User: The target is a DUF2958 domain-containing protein: MKLMTEELKKQFPKLGATDGQPMRERVVYAKFFDPSGSWTWYAFEFDTKDEFFGLVDGFEKELGSFSLREMQSVKGPFGLGIERDLYFGQPKVGDIKRLAEWLKDWEDAEKRYG

The starting antibody Fv, numbered sequentially along each chain, is: VH: QVQLQESGPGLVKPSETLSLTCTVSGFSARRNSVHWVRQAPGKGLEWLGVIFNSGTTTYNTPFTSRLTISVDTSKNQFSLKLSSVTAADTAVYYCARPIVQVLQHWGQGTLVTVSS VL: EIVLTQSPDFQSVTPKEKVTITCRASQSVNSYLHWYQQKPDQSPKLLIKHASVLESGIPSRFSGSGSGTDFTLTINSLEAEDAATYYCQQWNSLPFTFGQGTKLEIK

Modelled complex:
């Protein structure tokens, strides 16, 4: 499974480019997931080489950096690795139902922290 | 190149507050979480807590009443405060940065001794 | 919280021997189990991630296996530089926990 293609690479904004955008308006250009576990990565930005910035949905949902090479290196049970959701599209965070509760909490926290 | 560097006083008196700073470079404090781990002399590693880039914190249960982890994104610095210290809080304190479900980058650690 | 129990606590070993260290979790951590090496007066160094994936730059004599509750770190031909304390850590659930450590010394 290819996690990144030349076509997809060109669509991502550079690291930092989504700073200042309302979270609900940020586009998820790729979703990655661990089919043998519960971890999901929603990518907003990519440096064209290795580093993503986005939302990591593991034991908690948090914004953070993650690595293309690290995701490519993960081997789970039955030989399964991390996959890219080919049918996810590129929705805005505000349109993703699974993230609605997190988004509400994030927007409330943004009002306190700026 | 990612770097984390802990700093603070090496000696703290019992009942006082231990204060440490973690200065980071090669990544932005605004876009990353940082974890704190300590190690008492001759003992194992103990996870203390994390601050997420949302500002939300989670602390290990024994420390919930005494521990405060914070961030100053303009200085690219994280801070740890542990109140009401005793000799049991003597340890090397580390800050560490996760990548993809694992603490990959560690500071060198700073020893804090609690002594009356 | 999830308790990680390592075995043995301590082992005196001869160079070139095979060394096996185990880590048992009190409940399943799936494959979210990592191994760190810590040499005296140094910070921990990531060795193996996700139970079995060797970190870049780590010698191939190191390997990891297991899933669920039972995990193994193996050093197939011990080198003198491998004298260190080894820790497992789980990332399945908060609070994150470490095993108590396994100290390896050279005979």
């Amino acid at each position: 499974m290819k996690l990144m293609t030349e076509e997809l690479k060109k669509q991502f904004p550079k690291l930092g480019a989504t700073d200042g955008q309302p979270m609900r308006e940020r586009v998820v250009y790729a979703k990655f997931f661990d089919p043998s576990g519960s971890w999901t990565w929603y990518a907003f930005e990519f440096d064209t080489k290795d580093e993503f910035f986005g939302l990591v949905d593991g034991f908690e949902k948090e914004l953070g950096s993650f690595s293309l090479r690290e995701m490519q290196s993960v081997k789970g049970p039955f030989g399964l690795g991390i996959e890219r959701d080919l049918y996810f599209g590129q929705p805005k965070v505000g349109d993703i139902k699974r993230l609605a509760e997190w988004l509400k909490d994030w927007e409330d926290a943004e009002k306190r922290y700026g | 190149q990612v770097q984390l560097q802990e700093s603070g006083p090496g000696l703290v008196k019992p009942s006082e507050t231990l204060s440490l700073t973690c200065t980071v470079s090669g990544f932005s404090a605004r876009r990353n979480s940082v974890h704190w781990v300590r190690q008492a002399p001759g003992k194992g590693l103990e996870w203390l807590g994390v601050i997420f880039n949302s500002g939300t914190t989670t602390y290990n249960t024994p420390f919930t009443s005494r521990l405060t982890i914070s961030v100053d994104t303009s200085k690219n610095q994280f801070s740890l405060k542990l109140s009401s210290v005793t000799a049991a809080d003597t340890a090397v304190y580390y800050c560490a940065r996760p990548i993809v479900q694992v603490l990959q980058h560690w500071g060198q650690g700073t020893l804090v001794t609690v002594s009356s | 919280e999830i308790v990680l129990t390592q075995s043995p606590d301590f082992q005196s070993v001869t160079p070139k021997e095979k060394v096996t260290i185990t880590c048992r979790a009190s409940q399943s951590v799936n494959s979210y189990l990592h191994w760190y090496q810590q040499k005296p007066d140094q910070s921990p160094k990531l060795l193996i991630k996700h139970a079995s994936v060797l970190e870049s730059g780590i010698p191939s004599r190191f390997s990891g296996s297991g899933s669920g509750t039972d995990f193994t770190l193996t050093i197939n031909s011990l080198e003198a530089e491998d004298a260190a304390t080894y820790y497992c850590q789980q990332w399945n659930s908060l609070p994150f926990t470490f095993g108590q450590g396994t100290k390896l010394e050279i005979k």

All structures and effects on binding here come from computation rather than measurement.

What does VH R31M do?

Expert: Predicted binding is weaker. In CDR-H1, VH R31 forms salt bridges with target D19 and E45 and rests against target F53. Methionine has no charge to offer, but this mutant cannot be placed reliably on the target, so its contacts are unknown. The starting design remains the parent sequence.

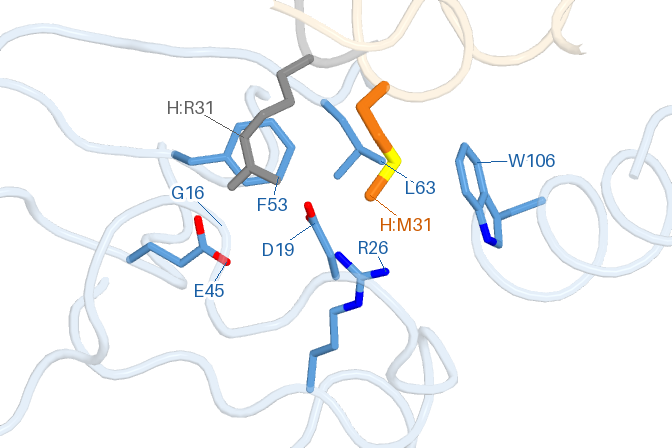
VH R31M near target D19, E45 and F53, with the old side chain gray, the new one orange and target residues blue. Each close-up shows one of several predicted models, with close polar atoms joined by dashes; the description keeps to bonds found in a majority of the models.

User: What about VH N53T?

Expert: This swap is predicted to strengthen binding. Both residues at this CDR-H2 position touch target L63 and hydrogen bond to its backbone. Threonine adds a bond from its own backbone to target E62, perhaps because its branched side chain settles the loop. VH T53 joins the parent sequence.

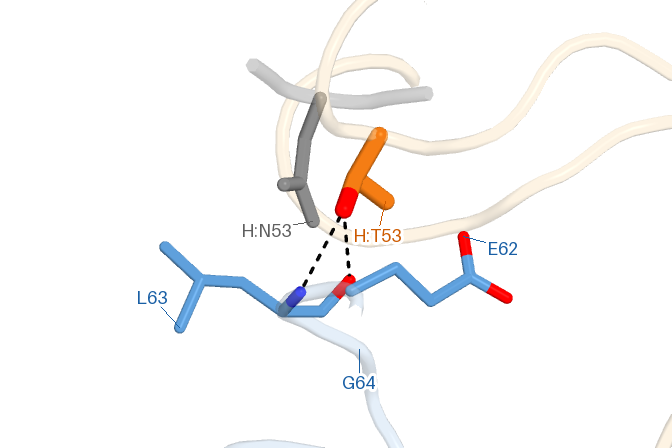
VH N53T beside target E62, L63 and G64.

User: How does VL V53Q fare?

Expert: It is expected to hurt binding. VL V53 in CDR-L2 lies against target S73 and K75. Glutamine shifts to target S73 and V74, hydrogen bonding to both, while VL W91 loses contact with target F59. The new bonds may not repay the cost of stripping water from an amide, and valine stays.

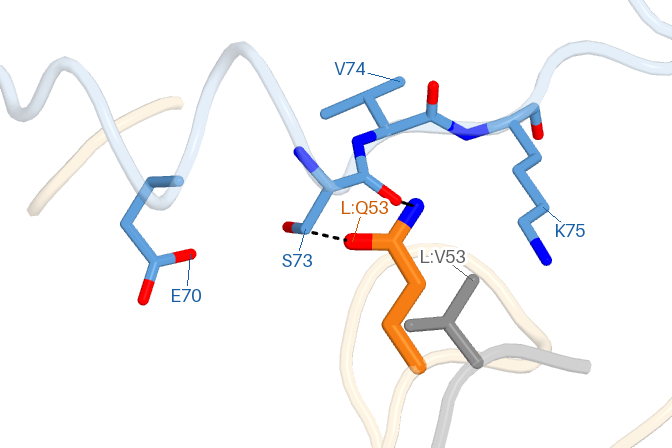
VL V53Q with target S73, V74 and K75.

User: And VH Q104L?

Expert: Predicted binding is stronger, so leucine is carried forward. Either residue at this CDR-H3 position only grazes target E70, so direct contacts do not explain the gain. It may be indirect: hydrogen bonds appear from VH T53 to target E62 and from VL K49 to target S73.

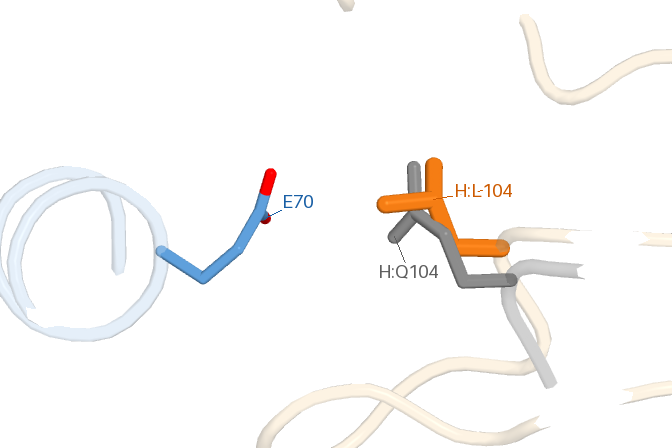
VH Q104L next to target E70.

User: What happens with VL V53A?

Expert: Predicted binding is about the same. Valine leans on target K75, whereas alanine hardly reaches target S73 or K75. That packing therefore seems to contribute little. The parent sequence keeps valine.

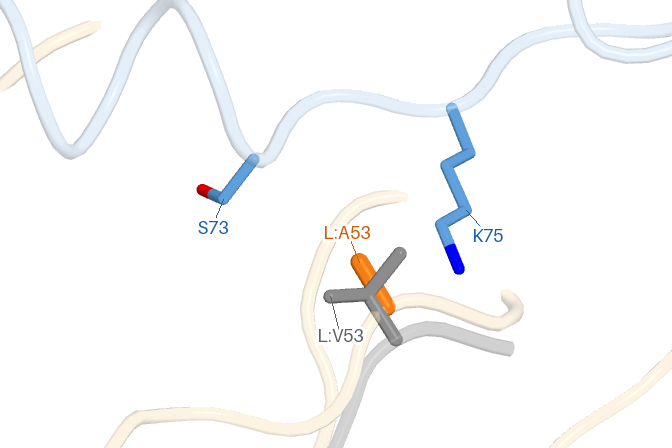
VL V53A alongside target S73 and K75.

User: What is the effect of VH R31N?

Expert: The swap is expected to help binding and enters the parent sequence. Asparagine gives up the salt bridges to target D19 and E45 but keeps the contact with target F53 and the backbone hydrogen bond with target S65. Elsewhere, VH F52, VH T53 and VL N30 gain packing with target F59, E62 and P77, respectively. The salt bridges appear dispensable, possibly because exposed charges are already well satisfied by water.

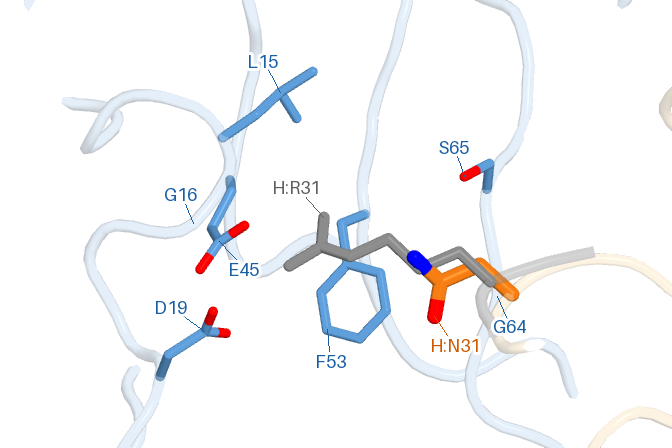
VH R31N among target D19, E45, F53 and S65.

User: How about VH F52H?

Expert: Predicted binding is much weaker. VH F52 in CDR-H2 spreads its ring across target F59, E60 and E62. Histidine hydrogen bonds to both glutamates but loses target F59, and VH T53 stops packing against target E62. A broad nonpolar ring seems worth more here than extra polar bonds, so phenylalanine stays.

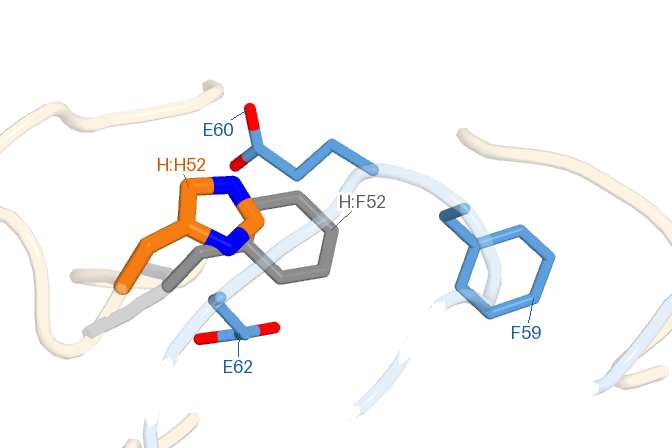
VH F52H facing target F59, E60 and E62.

User: What does the VH S54L mutant show?

Expert: Leucine is predicted to weaken binding and is not kept. VH S54 in CDR-H2 hydrogen bonds to target E60. Leucine trades that bond for contact with target W106, and VL N30 parts from target P77. The small hydroxyl probably suits this acidic neighborhood better.

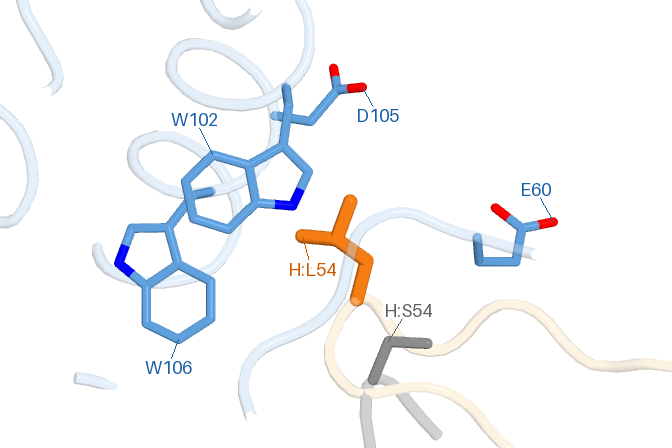
VH S54L near target E60 and W106.

User: And VH T53Q?

Expert: This is expected to hurt binding badly. Threonine hydrogen bonds to target E62 through both backbone and side chain. Glutamine still touches that glutamate and bonds to the backbone of target L63, but both bonds to target E62 disappear. VH N31 also loses target F53 and S65, and VH V100 loses target M71, suggesting that the longer side chain disturbs neighboring loops. Threonine remains.

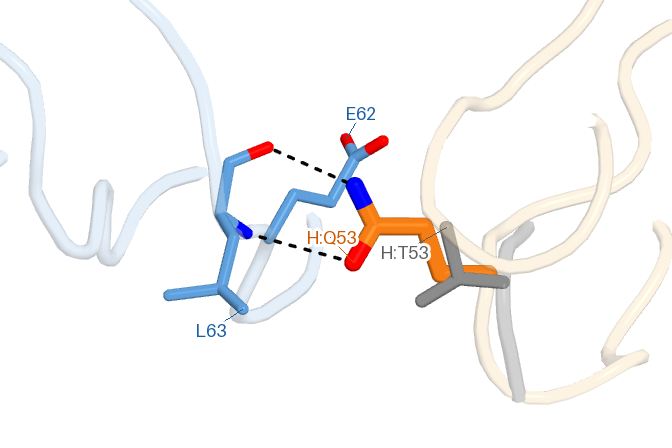
VH T53Q with target E62 and L63, the old binder overlaid on the new pose.

User: What comes of VH V100Y?

Expert: Predicted binding is far weaker, so valine is retained. VH V100 in CDR-H3 nestles against target W41, E70 and M71. Tyrosine keeps these and adds target F66, but the hydrogen bonds from VH N31 to target S65 and from VH T53 to target E62 are lost. Despite some new contacts elsewhere, the bulky ring probably pushes the antibody out of register.

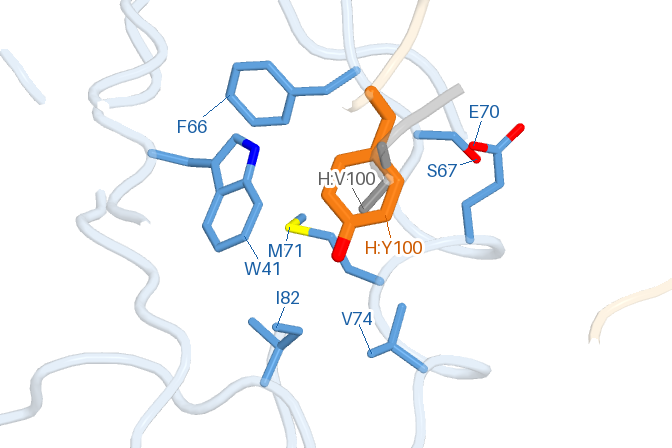
VH V100Y among target W41, F66, E70 and M71.

User: How does VH Q101I compare?

Expert: It is predicted to weaken binding greatly. VH Q101 in CDR-H3 hydrogen bonds to target D34 and lies against target W39 and W41. Isoleucine retains only target W39, and losses elsewhere include the salt bridge from VL K49 to target E70. Its shorter, branched shape may fit poorly by the tryptophans. Glutamine stays.

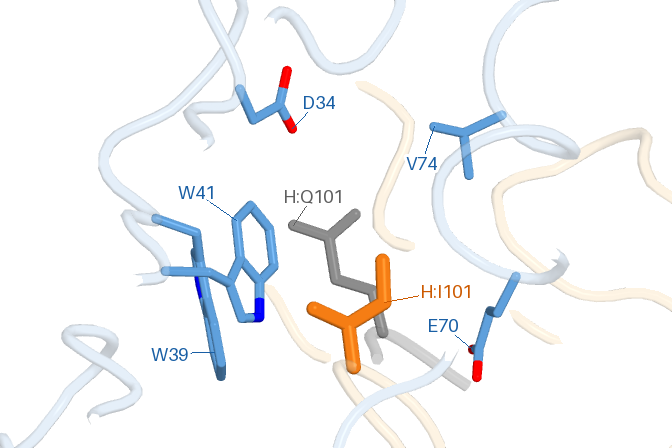
VH Q101I beside target D34, W39 and W41.

User: What about VL V53G?

Expert: Predicted binding is much weaker, and the parent sequence is unchanged. Valine contacts target S73 and K75, while glycine scarcely meets the latter, and VL N30 loses target P77. Since alanine is tolerated in an earlier parent sequence, lost packing alone is an unlikely cause. Glycine may make the loop too flexible.

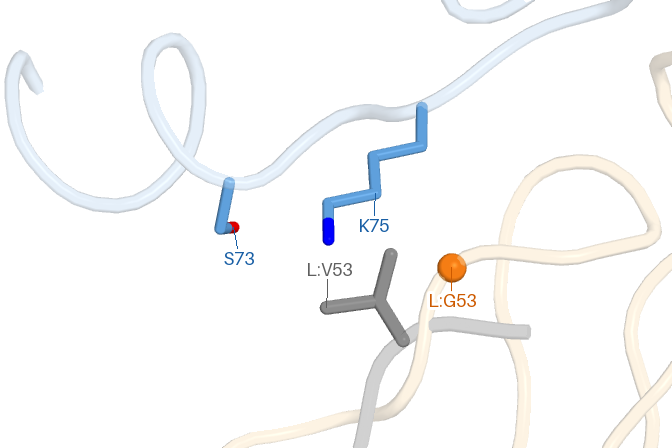
VL V53G near target S73 and K75.

User: What does VL K49N do?

Expert: It is expected to hurt binding severely. VL K49 is a framework residue that forms a salt bridge with target E70. The mutant has no dependable modelled placement, but a short, neutral asparagine cannot supply that charge pairing, which is a plausible cause. Lysine is retained.

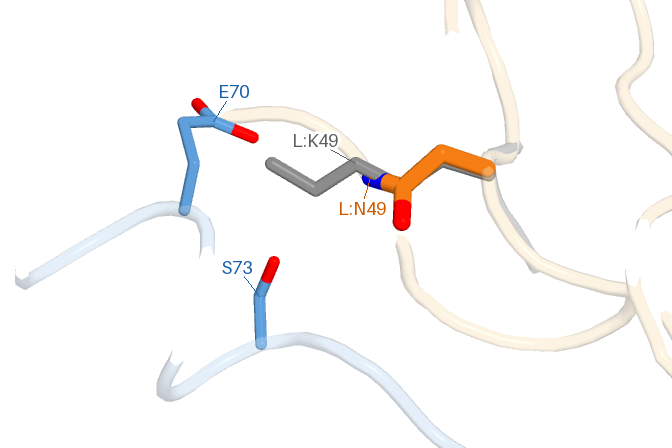
VL K49N with target E70 and S73, the mutant overlaid on the earlier design's pose.

User: And VH V100L?

Expert: Predicted binding is far weaker, so valine stays. Its contacts with target W41, E70 and M71 cannot be compared with leucine's, because the mutant's position is uncertain. Together with tyrosine, the result suggests little room for anything larger than valine.

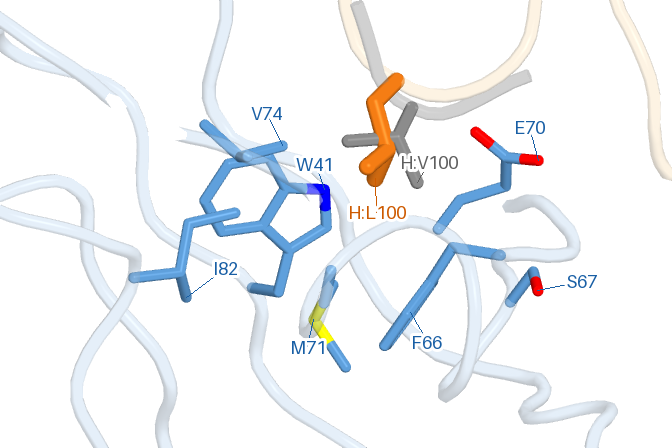
VH V100L amid target W41, E70 and M71.

User: How does VL N30S turn out?

Expert: Serine is predicted to strengthen binding and joins the parent sequence. VL N30 in CDR-L1 rests on target P77, whereas serine only brushes target S36 and P77. Neighboring VL S31 now packs against that proline, though VH T53 loses packing with target E62. The smaller residue may let its neighbor settle closer.

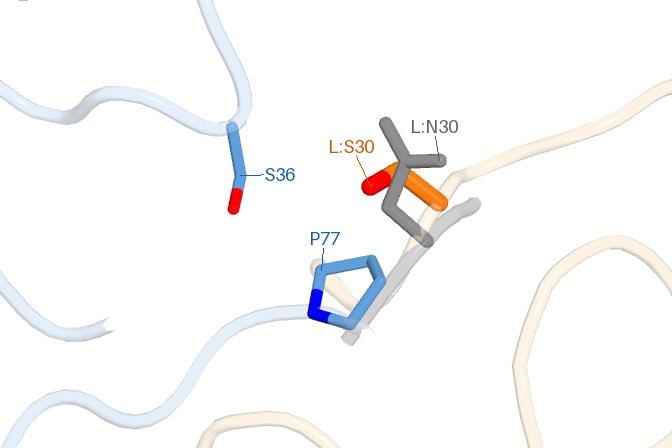
VL N30S next to target S36 and P77.

User: What happens with VH Q101M?

Expert: Predicted binding is essentially unchanged, and glutamine is kept. Methionine loses the hydrogen bond to target D34, preserves contact with target W39 and W41, and adds target V74. Set beside isoleucine, this suggests that a long, unbranched chain reaching both tryptophans matters more than the polar tip.

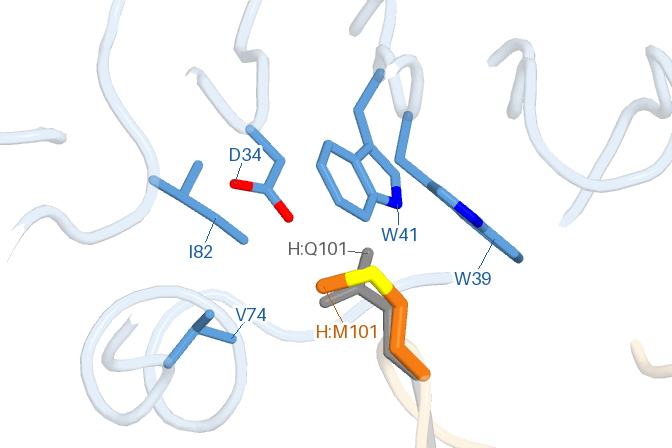
VH Q101M among target D34, W39, W41 and V74.

User: What is the effect of VL W91F?

Expert: It is expected to help binding, so phenylalanine is carried forward. Both rings at this CDR-L3 position sit against target W39 and F59, leaving the gain unexplained by the contacts. The smaller ring may simply fit more easily.

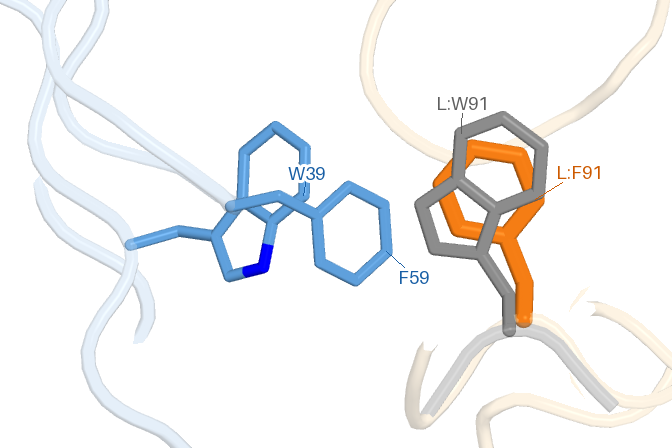
VL W91F with target W39 and F59.

User: And VH N31Y?

Expert: Predicted binding holds about steady. Tyrosine keeps the packing with target F53 and the backbone bond with target S65, and also touches target G64. The extra surface brings no apparent benefit, so asparagine stays.

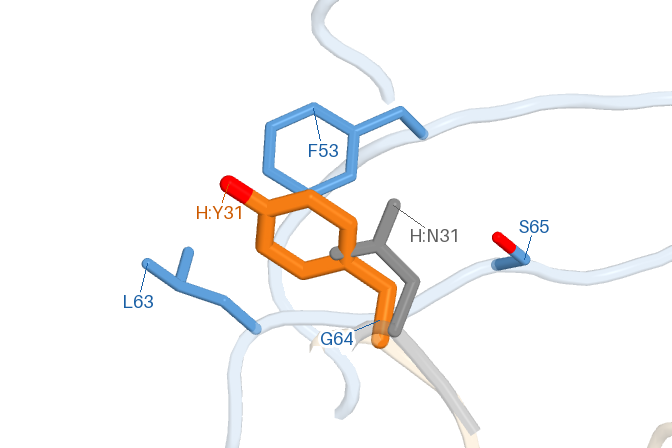
VH N31Y beside target F53, G64 and S65.

User: Which design is best overall?

Expert: It combines VH R31N+N53T+Q104L with VL N30S+W91F, and its predicted binding is far stronger than the starting design's, with a confidently modelled interface: VH: QVQLQESGPGLVKPSETLSLTCTVSGFSARNNSVHWVRQAPGKGLEWLGVIFTSGTTTYNTPFTSRLTISVDTSKNQFSLKLSSVTAADTAVYYCARPIVQVLLHWGQGTLVTVSS VL: EIVLTQSPDFQSVTPKEKVTITCRASQSVSSYLHWYQQKPDQSPKLLIKHASVLESGIPSRFSGSGSGTDFTLTINSLEAEDAATYYCQQFNSLPFTFGQGTKLEIK

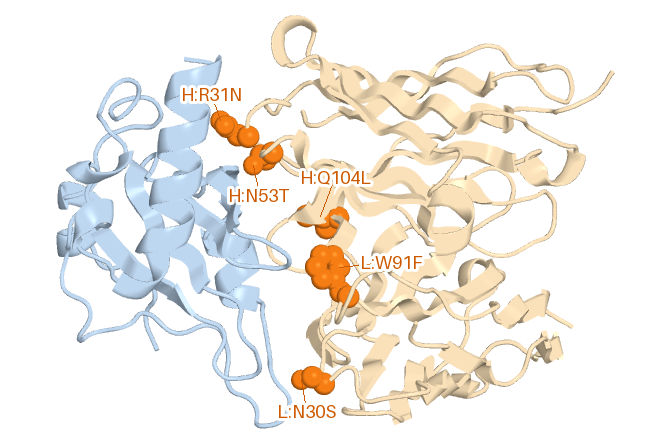
The whole final complex, with the target pale blue, the binder pale orange and side chains that differ from the start as orange spheres.

User: What does this target want from a binder?

Expert: The predictions favor phenylalanine at VH 52 against target F59, E60 and E62, and at VL 91 against target W39 and F59. Small hydroxyl residues, VH T53 and S54, suit target E62 and E60. In CDR-H3, they favor compact VH V100 by target W41 and M71, unbranched glutamine or methionine at VH 101, and leucine at VH 104. VL K49 supplies a positive charge for target E70.

Toward the edges, asparagine or tyrosine serves at VH 31, serine at VL 30, and valine or alanine at VL 53.

The predictions argue against extra bulk at VH 53, 54 or 100, methionine at VH 31, histidine at VH 52, isoleucine at VH 101, glycine or glutamine at VL 53, and asparagine at VL 49. Added contacts alone are a poor guide, since several swaps that make them also cost contacts in other loops and are predicted to weaken binding.